# Refining a nanobody against a DUF2247 protein

The starting design was a 116-residue nanobody, modelled against a largely helical site on a DUF2247 domain-containing protein from Bacilli. All structures and binding outcomes here were computed, and none was measured.

Target sequence: MKLADFRKRGLKYSWKTIYVGITQFFLTEEAISDYAVELMEKGDDSEIICDLAWQVDSNDLDQVLSDIKNSFFPNLKVEEIKQEERKLRLIHLTDLKEKNLDEKELLEEITKFYDDHDYPEEMASFIPYMPQEFASTNQDMVNRFYDFLRSEKTKLISELKGNCEQIR

Starting design: EVQLVESGGGLVQAGGSLRLFCAASGFTPEVLMDAWLRQAPGKRREWVALIWDEGIIAYADSVKDRFTISRDNAKNTVSLQMNSLKPEDTAIYFCARLDPGGKKLWGQGTQVTVSS

Computed backbone of the complex, before any changes:
């Protein structure tokens, strides 16, 4: 996943997004320097931004992430983490949809995501090993997955328009 | 293919001066900035001087007023004048270029050793 994937889908990102994305294995450390460079292009010449643009690949990633948190958002709330997780999840699962996998392969990849990301309860209705109200075909679960992506995209775009990012 | 090659490193007494040169071979169509960085033994690589495409310059506090970055666009070179050198300036010095997409091009590095 790259920061360009957010822009492609009209989703905003910030240092919170980078922090959550890296700690939850959606993004690599490259995203730190990519965002720092983007801020430099907008005229940010502060020492912390210059450091993040040039030094992240030579450093302990845990220390770099701590410096980002302390400099830009020292009080990260659970609801903010969940908001960033929902954005990152939407991008990842939309990328899976766009791979044009067959129904079985798609459900296998969706299930792998579910297992790897602490069993998001809002995904349970299209996970083959989870209880279903009725006998479901692979097509039924894939259709629920598509409905889920459409609903999440609408909600996240609406919620982000109502909220301003307070940190760069 | 663009390559960056540093020169001008060596051994110098404390209080002395050195001038580093960085030559770019080949074509770089878009440049956000040129930079000098250094890495001392057992330490992180750190930037010391930056020059943006529009000519804005920044220095790290540790080298401010002692080091001067300059660019010669006609020769496609970047230089670092280092004055009043201290033992703590001992490091491998790298030139680098950053494009607007965040891609970095690195030189091989040149050793600077400042003896007490």
């Amino acid at each position: 996943m790259k920061l360009a994937d957010f822009r492609k889908r009209g989703l905003k990102y910030s240092w919170k997004t980078i922090y959550v994305g890296i700690t939850q294995f959606f993004l690599t450390e490259e995203a730190i320097s990519d965002y720092a460079v983007e801020l430099m292009e907008k005229g940010d010449d502060s020492e912390i931004i210059c450091d993040l643009a040039w030094q992240v690949d030579s450093n302990d990633l845990d220390q770099v992430l701590s410096d980002i948190k302390n400099s830009f958002f020292p009080n990260l709330k659970v609801e903010e983490i969940k908001q960033e997780e929902r954005k990152l999840r939407l991008i990842h699962l939309t990328d899976l949809k766009e791979k044009n996998l067959d129904e079985k392969e798609l459900l296998e990849e969706i299930t792998k995501f579910y297992d790897d990301h602490d069993y998001p309860e809002e995904m349970a209705s299209f996970i083959p090993y989870m209880p279903q109200e009725f006998a479901s075909t692979n097509q039924d679960m894939v259709n629920r997955f598509y409905d889920f992506l459409r609903s999440e995209k609408t909600k996240l775009i609406s919620e982000l328009k109502g909220n301003c990012e307070q940190i760069r | 293919e663009v390559q960056l090659v540093e020169s001008g490193g060596g051994l110098v007494q404390a209080g002395g001066s050195l001038r580093l040169f960085c030559a770019a071979s080949g074509f770089t169509p878009e440049v956000l900035m040129d930079a000098w960085l250094r890495q001392a033994p057992g330490k992180r690589r750190e930037w010391v001087a930056l020059i943006w495409d529009e000519g804005i310059i920044a220095y790290a506090d540790s080298v401010k007023d002692r080091f001067t970055i300059s660019r010669d666009n006609a020769k496609n070179t970047v230089s670092l004048q280092m004055n009043s050198l201290k033992p703590e300036d001992t490091a491998i010095y790298f030139c680098a270029r950053l494009d607007p997409g965040g891609k970095k091009l690195w030189g091989q590095g040149t050793q600077v050793t400042v003896s007490s």

Residues are numbered sequentially along each chain, not by an antibody scheme. The interface centred on the target's loop residue Trp54, surrounded by the binder's Met33 and Ala35 (CDR1), Leu50 (CDR2), Ala96, Leu98 and Lys104 (CDR3), and Leu37 and Trp106 (framework). Beside this cluster, binder Trp52 lay against target Met40 and Asp45, and binder Trp47 hydrogen-bonded to target Asp51. Each variant was made from the best design so far, called the working design.

## 1. Met33 to Phe

When Met33 was changed to Phe, predicted affinity fell. This CDR1 methionine had touched both Met40 and Trp54 of the target, and the variant could not be placed with confidence. A rigid ring may have fitted that space less well than a flexible chain.

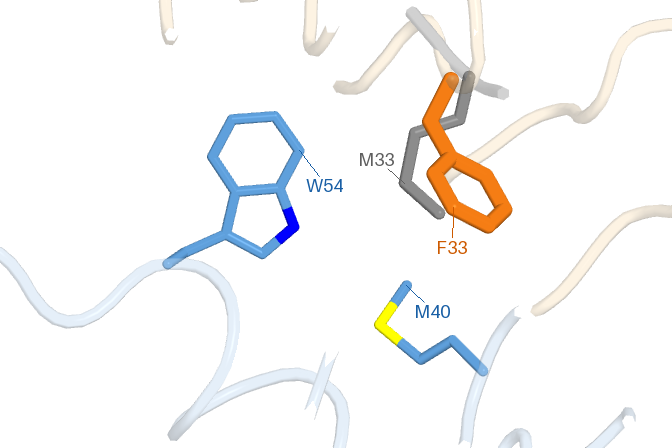
Met33 to Phe, with the old side chain in gray, the new one in orange, and target Met40 and Trp54 in blue. Here and below, any dashes link polar atoms that lie close in one sampled model; some don't hold up in repeat predictions, and the text doesn't count them.

## 2. Leu50 to Pro

Judged against the working design, the Leu50 to Pro variant had a looser predicted hold. The CDR2 leucine had rested on target Cys50 and Trp54, and no reliable pose emerged after the change. Proline is shorter and lacks a backbone NH, so it may have disturbed both the packing and the local fold.

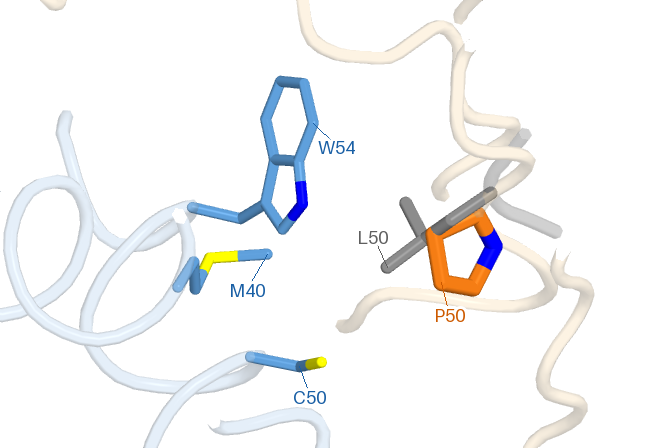
Leu50 to Pro, with target Met40, Cys50 and Trp54.

## 3. Ala35 to Leu

All told, the Ala35 to Leu variant was predicted to bind far more weakly. Alanine's methyl group had sat against target Trp54, and the variant had no dependable pose. There was probably little room for a larger side chain. The starting design remained the working design.

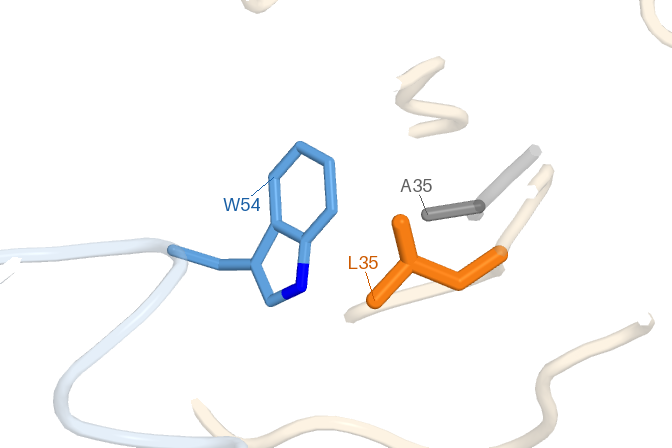
Ala35 to Leu, with target Trp54.

## 4. Ile56 to Thr and Ala58 to Leu

With Ile56 changed to Thr and Ala58 to Leu, both in CDR2, the nanobody was expected to bind far better. Position 56 made no consistent contact before or after, whereas Leu58 reached target Asp45, which alanine had not.

Contacts also shifted elsewhere. Binder Arg44 gained packing against target Asp60 and a salt bridge to Asp67, and binder Trp47 now bonded to target Asp51 through a backbone hydrogen bond. Binder Leu32 drew back from target Glu41, as did binder Leu50 from target Trp54. The gain may have come from this resettling, and neither change could be credited alone. Both were carried forward.

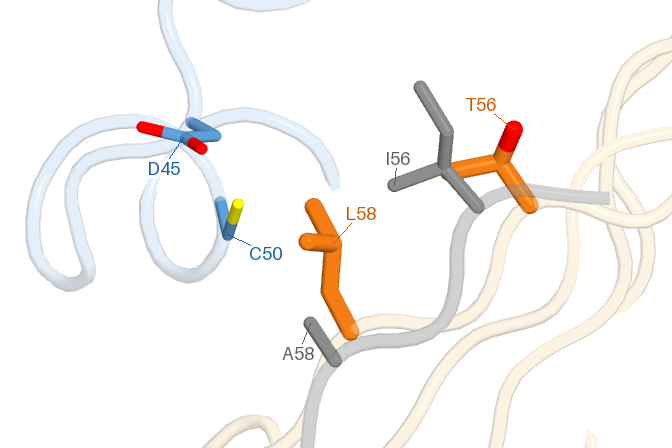
Ala58 to Leu and Ile56 to Thr, with target Asp45 and Cys50.

## 5. Ala35 to Leu and Arg97 to Leu

As a result of changing Ala35 and Arg97 to Leu, predicted affinity decreased sharply. Leu35 still met target Trp54, which CDR3 position 97 only grazed in either form. However, binder Met33 lost target Met40, and binder Trp47 lost target Glu47 and reverted to its earlier bond with Asp51. Crowding at position 35 would fit variant 3, although the second change may have contributed.

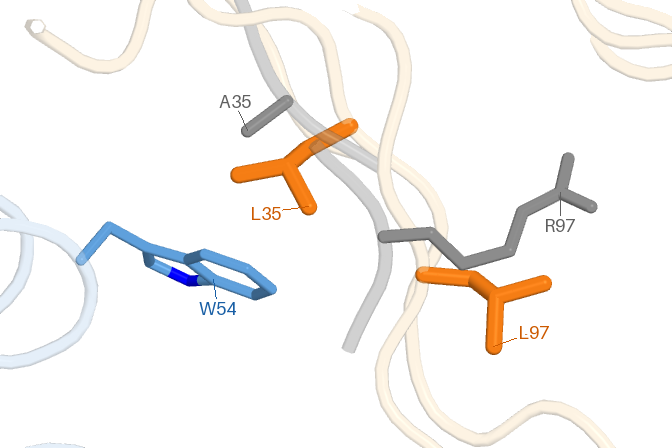
Ala35 to Leu and Arg97 to Leu, with target Trp54.

## 6. Trp52 to Arg and Leu98 to Phe

When Trp52 to Arg and Leu98 to Phe were put into the binder, modelled affinity fell steeply. In CDR2, the tryptophan's packing against target Met40 and Glu41 gave way to a hydrogen bond to the Met40 backbone. Phe98 kept leucine's partners, target Val37 and Trp54. Despite some new contacts elsewhere, the backbone bond between binder Trp47 and target Asp51 was lost. An added polar bond may have been poor compensation for a broad aromatic surface.

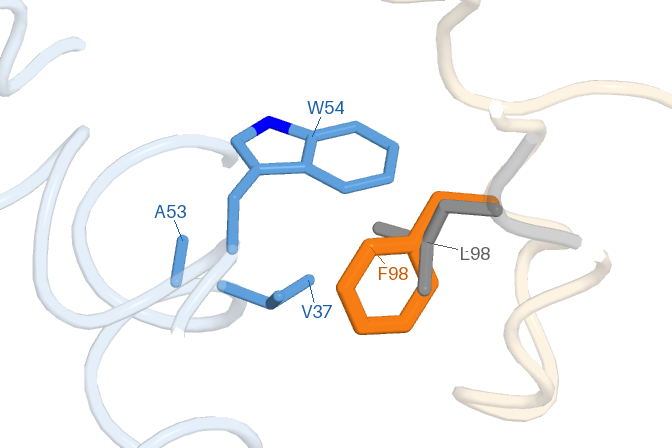
Leu98 to Phe, with target Val37, Ala53 and Trp54.

## 7. Leu32 to Val and Trp52 to Tyr

Compared with the working design, the variant carrying Leu32 to Val and Trp52 to Tyr had a looser predicted hold. Val32 in CDR1 settled against target Glu41, while Tyr52 touched target Met40 and bonded to its backbone but no longer covered Glu41. Binder Arg44 moved its salt bridge from target Asp67 to Asp60, and backbone bonds with target Asp51 and Glu47 disappeared. With gains and losses mixed, no single cause stood out.

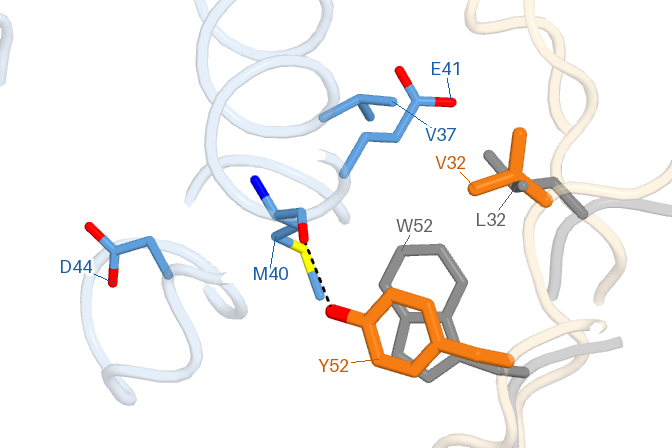
Trp52 to Tyr and Leu32 to Val, with target Val37, Met40, Glu41 and Asp44.

## 8. Leu32 to Thr and Met33 to Pro

Overall, the variant with Leu32 to Thr and Met33 to Pro was predicted to bind much more weakly. Leu32 had only brushed the target, whereas Met33 had spanned target Met40 and Trp54. No trustworthy pose was found. Losing the methionine was a plausible cause, as in variant 1, and proline may also have distorted CDR1.

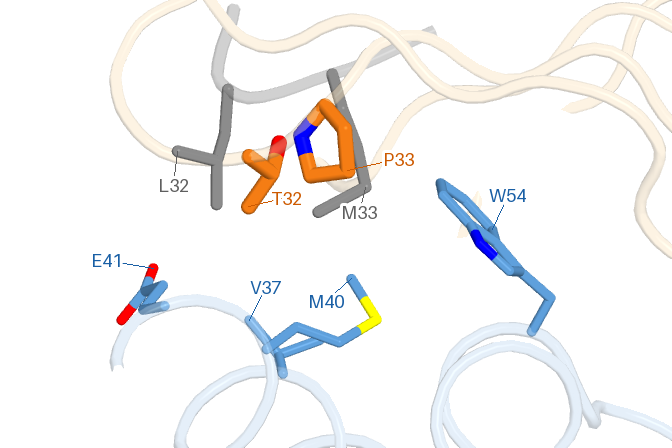
Met33 to Pro and Leu32 to Thr, with target Val37, Met40, Glu41 and Trp54.

## 9. Leu58 to Phe and Lys104 to Leu

With Leu58 changed to Phe and Lys104 to Leu, the nanobody was expected to bind far worse. Leu58 had touched target Asp45, while Lys104 had hydrogen-bonded to target Ser33 and leaned on Trp54. A leucine side chain cannot make that bond, and phenylalanine may have been too bulky, but the pose was too uncertain to tell.

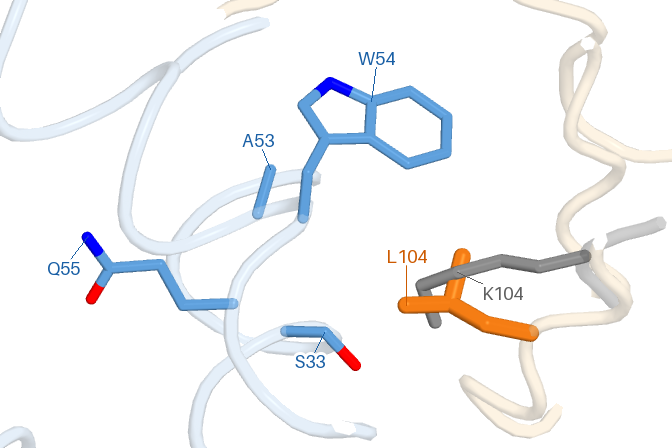
Lys104 to Leu, with target Ser33, Ala53, Trp54 and Gln55.

## 10. Leu98 to Met

As a result of Leu98 to Met, predicted affinity increased. This CDR3 position still contacted target Val37 and Trp54, and binder Lys104 gained a contact with target Val56. Unbranched methionine may have adapted better to the same hydrophobic surface. Met98 joined the working design.

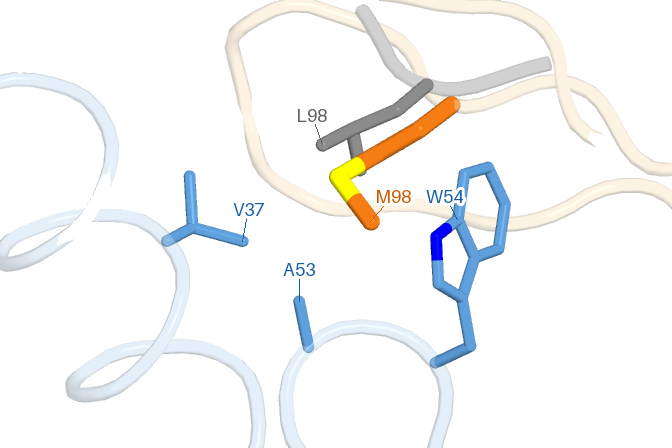
Leu98 to Met, with target Val37, Ala53 and Trp54.

## 11. Leu32 to Pro and Arg97 to Gly

When Leu32 to Pro and Arg97 to Gly were introduced, computed affinity dropped greatly. Neither original residue had more than a glancing contact, yet binder Trp47 lost its backbone bond with target Asp51. The direct contacts explained little. Proline restricts a backbone and glycine loosens it, so the loops may have held their shape less well.

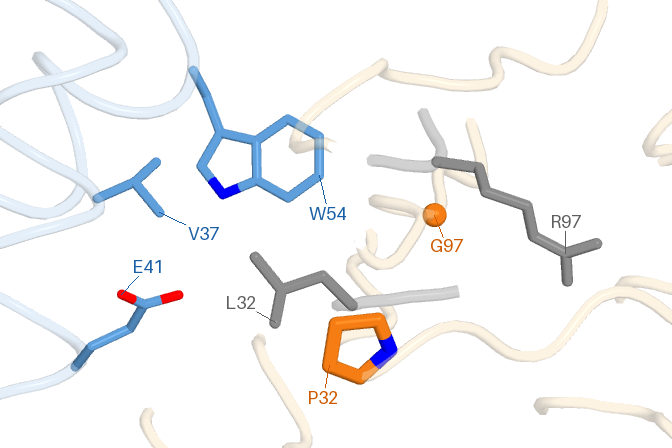
Leu32 to Pro and Arg97 to Gly, with target Val37, Glu41 and Trp54.

## 12. Ala35 to Lys and Lys104 to Gln

Set against the working design, the variant with Ala35 to Lys and Lys104 to Gln had a far looser predicted hold. Both original residues had contacted target Trp54, with Lys104 also reaching target Ser33 and Val56. The variant could not be positioned reliably. A long, charged side chain would probably suit alanine's snug site poorly, but this pair alone could not separate the changes.

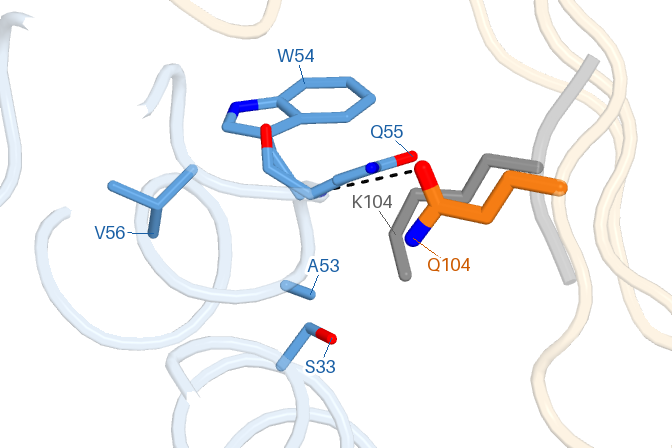
Lys104 to Gln, with target Ser33, Ala53, Trp54, Gln55 and Val56.

## 13. Leu50 to Phe and Met98 to Val

All told, the variant with Leu50 to Phe and Met98 to Val was predicted to bind far more weakly. Phe50 reached target Met40 and Trp54 as well as Cys50, while the shorter Val98 lost target Val37, and binder Lys104 lost target Val56. The ring may have crowded the site, or its added contacts may have failed to offset the lost reach at position 98.

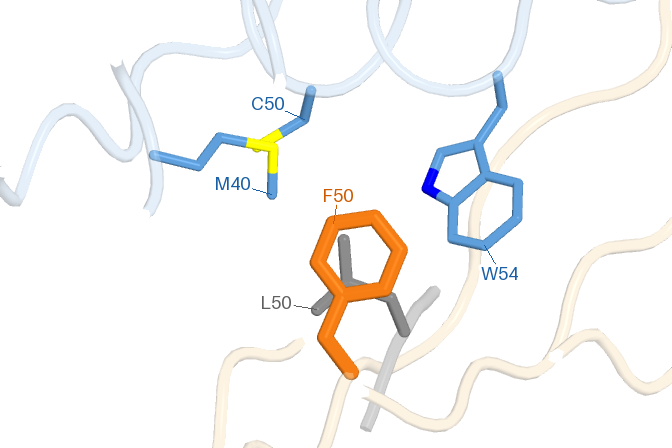
Leu50 to Phe, with target Met40, Cys50 and Trp54.

## 14. Lys104 to Gln

With Lys104 alone changed to Gln, the nanobody was expected to bind better. Glutamine kept the contacts with target Ser33 and Trp54, lay against Gln55, and hydrogen-bonded to the backbone of Ala53 and Gln55. Its amide both donates and accepts hydrogen bonds, which probably suited this stretch of backbone. In the framework, Arg45 and Trp106 also engaged target Gln55, and Arg44 reached target Val64.

Gln104 was carried forward. The result also pointed to Lys35 as the harmful change in variant 12.

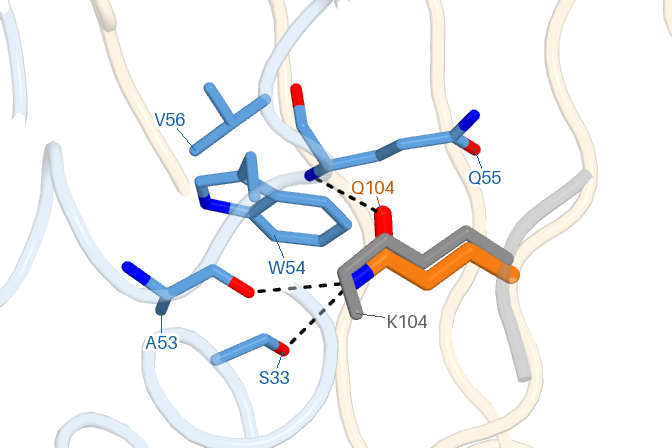
Lys104 to Gln, with target Ser33, Ala53, Trp54, Gln55 and Val56.

## 15. Asp34 to Glu and Leu58 to Val

After Asp34 to Glu and Leu58 to Val, predicted affinity held about level. CDR1 position 34 barely reached target Trp54 with either acid, and Val58 retained the contact with target Asp45. These conservative changes seemed to preserve the interface, and neither was adopted.

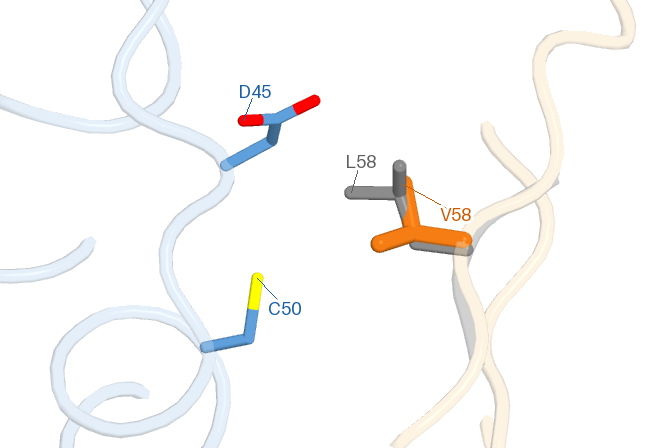
Leu58 to Val, with target Asp45 and Cys50.

## 16. Trp52 to Leu and Arg97 to Tyr

When Trp52 to Leu and Arg97 to Tyr were put into the binder, predicted affinity fell sharply. Leu52 kept target Met40 but lost Glu41, and position 97 stayed peripheral. Although CDR1 gained contacts with target Val37, binder Arg44 lost its salt bridge to target Asp51 and its contact with Val64, and binder Arg45 lost its bond to target Gln55. The smaller surface at position 52 may have unsettled the wider interface, though Tyr97 could also have been responsible.

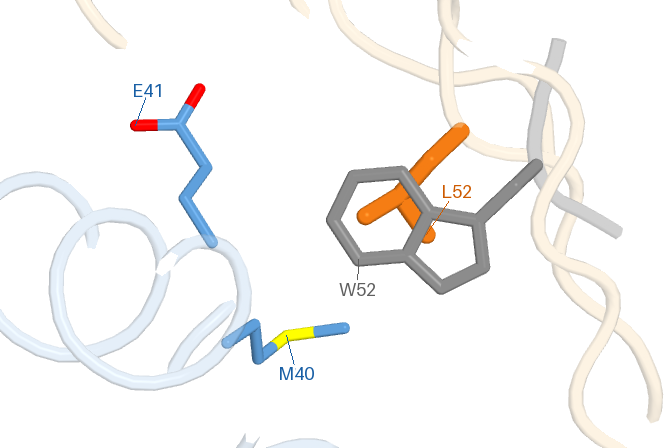
Trp52 to Leu, with target Met40 and Glu41.

## 17. Leu58 to Asn

Judged against the working design, the Leu58 to Asn variant's predicted hold was about the same. Asn58 only skimmed target Asp45 and Cys50, while binder Met98 gained a contact with target Ala53. Leucine's packing therefore seemed dispensable at this stage, a caution against crediting it with the gain in variant 4. The working design kept Leu58.

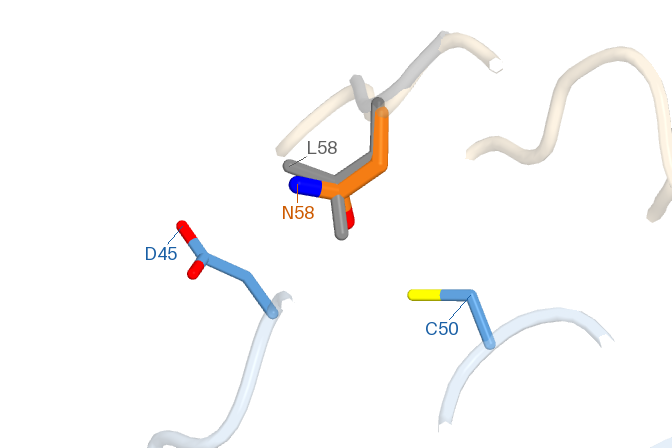
Leu58 to Asn, with target Asp45 and Cys50.

## The final design

The best design was variant 14, which combined Ile56 to Thr, Ala58 to Leu, Leu98 to Met and Lys104 to Gln. It was predicted to bind far better than the starting design, with a confidently modelled interface.

Final sequence: EVQLVESGGGLVQAGGSLRLFCAASGFTPEVLMDAWLRQAPGKRREWVALIWDEGTILYADSVKDRFTISRDNAKNTVSLQMNSLKPEDTAIYFCARMDPGGKQLWGQGTQVTVSS

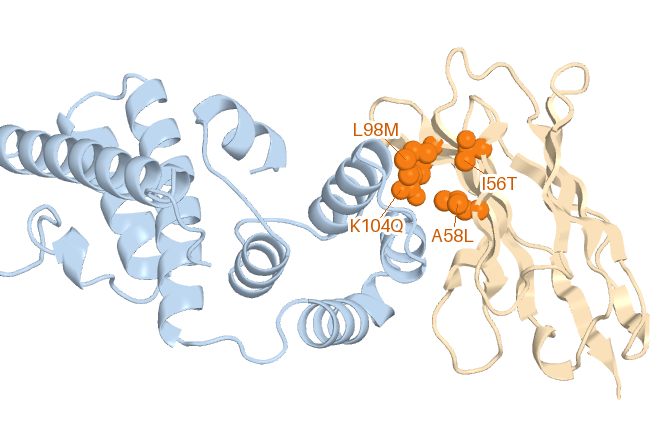
The final complex, with the target in pale blue, the binder in pale orange, and side chains that differ from the start as orange spheres.

## What this target wants from a binder

The predictions favored a close, largely hydrophobic enclosure for target Trp54. In the binder, this meant small Ala35, flexible methionines at 33 and 98 that also reached target Met40 and Val37 respectively, and support from Leu37, Ala96 and Trp106, which were never varied. Alongside, they favored binder Leu50 against target Cys50 and binder Trp52 across target Met40 and Glu41, although Trp52 was only replaced in paired changes.

Around this core, the predictions favored polar contacts, most clearly from binder Gln104 to target Ser33 and the backbone flanking Trp54. Unchanged framework residues also took part: Arg44 paired with target Asp51 and Asp67, and Trp47 made a backbone bond with Asp51 whose loss repeatedly accompanied weaker predicted binding. Binder position 58 was more tolerant, accepting Leu, Val or Asn.

The predictions disfavored larger residues at binder position 35, Phe at 33 and Pro at 50. Pairs that put proline into CDR1, replaced Arg97 or removed the polar group at 104 also fared poorly, though none of those changes was tested alone.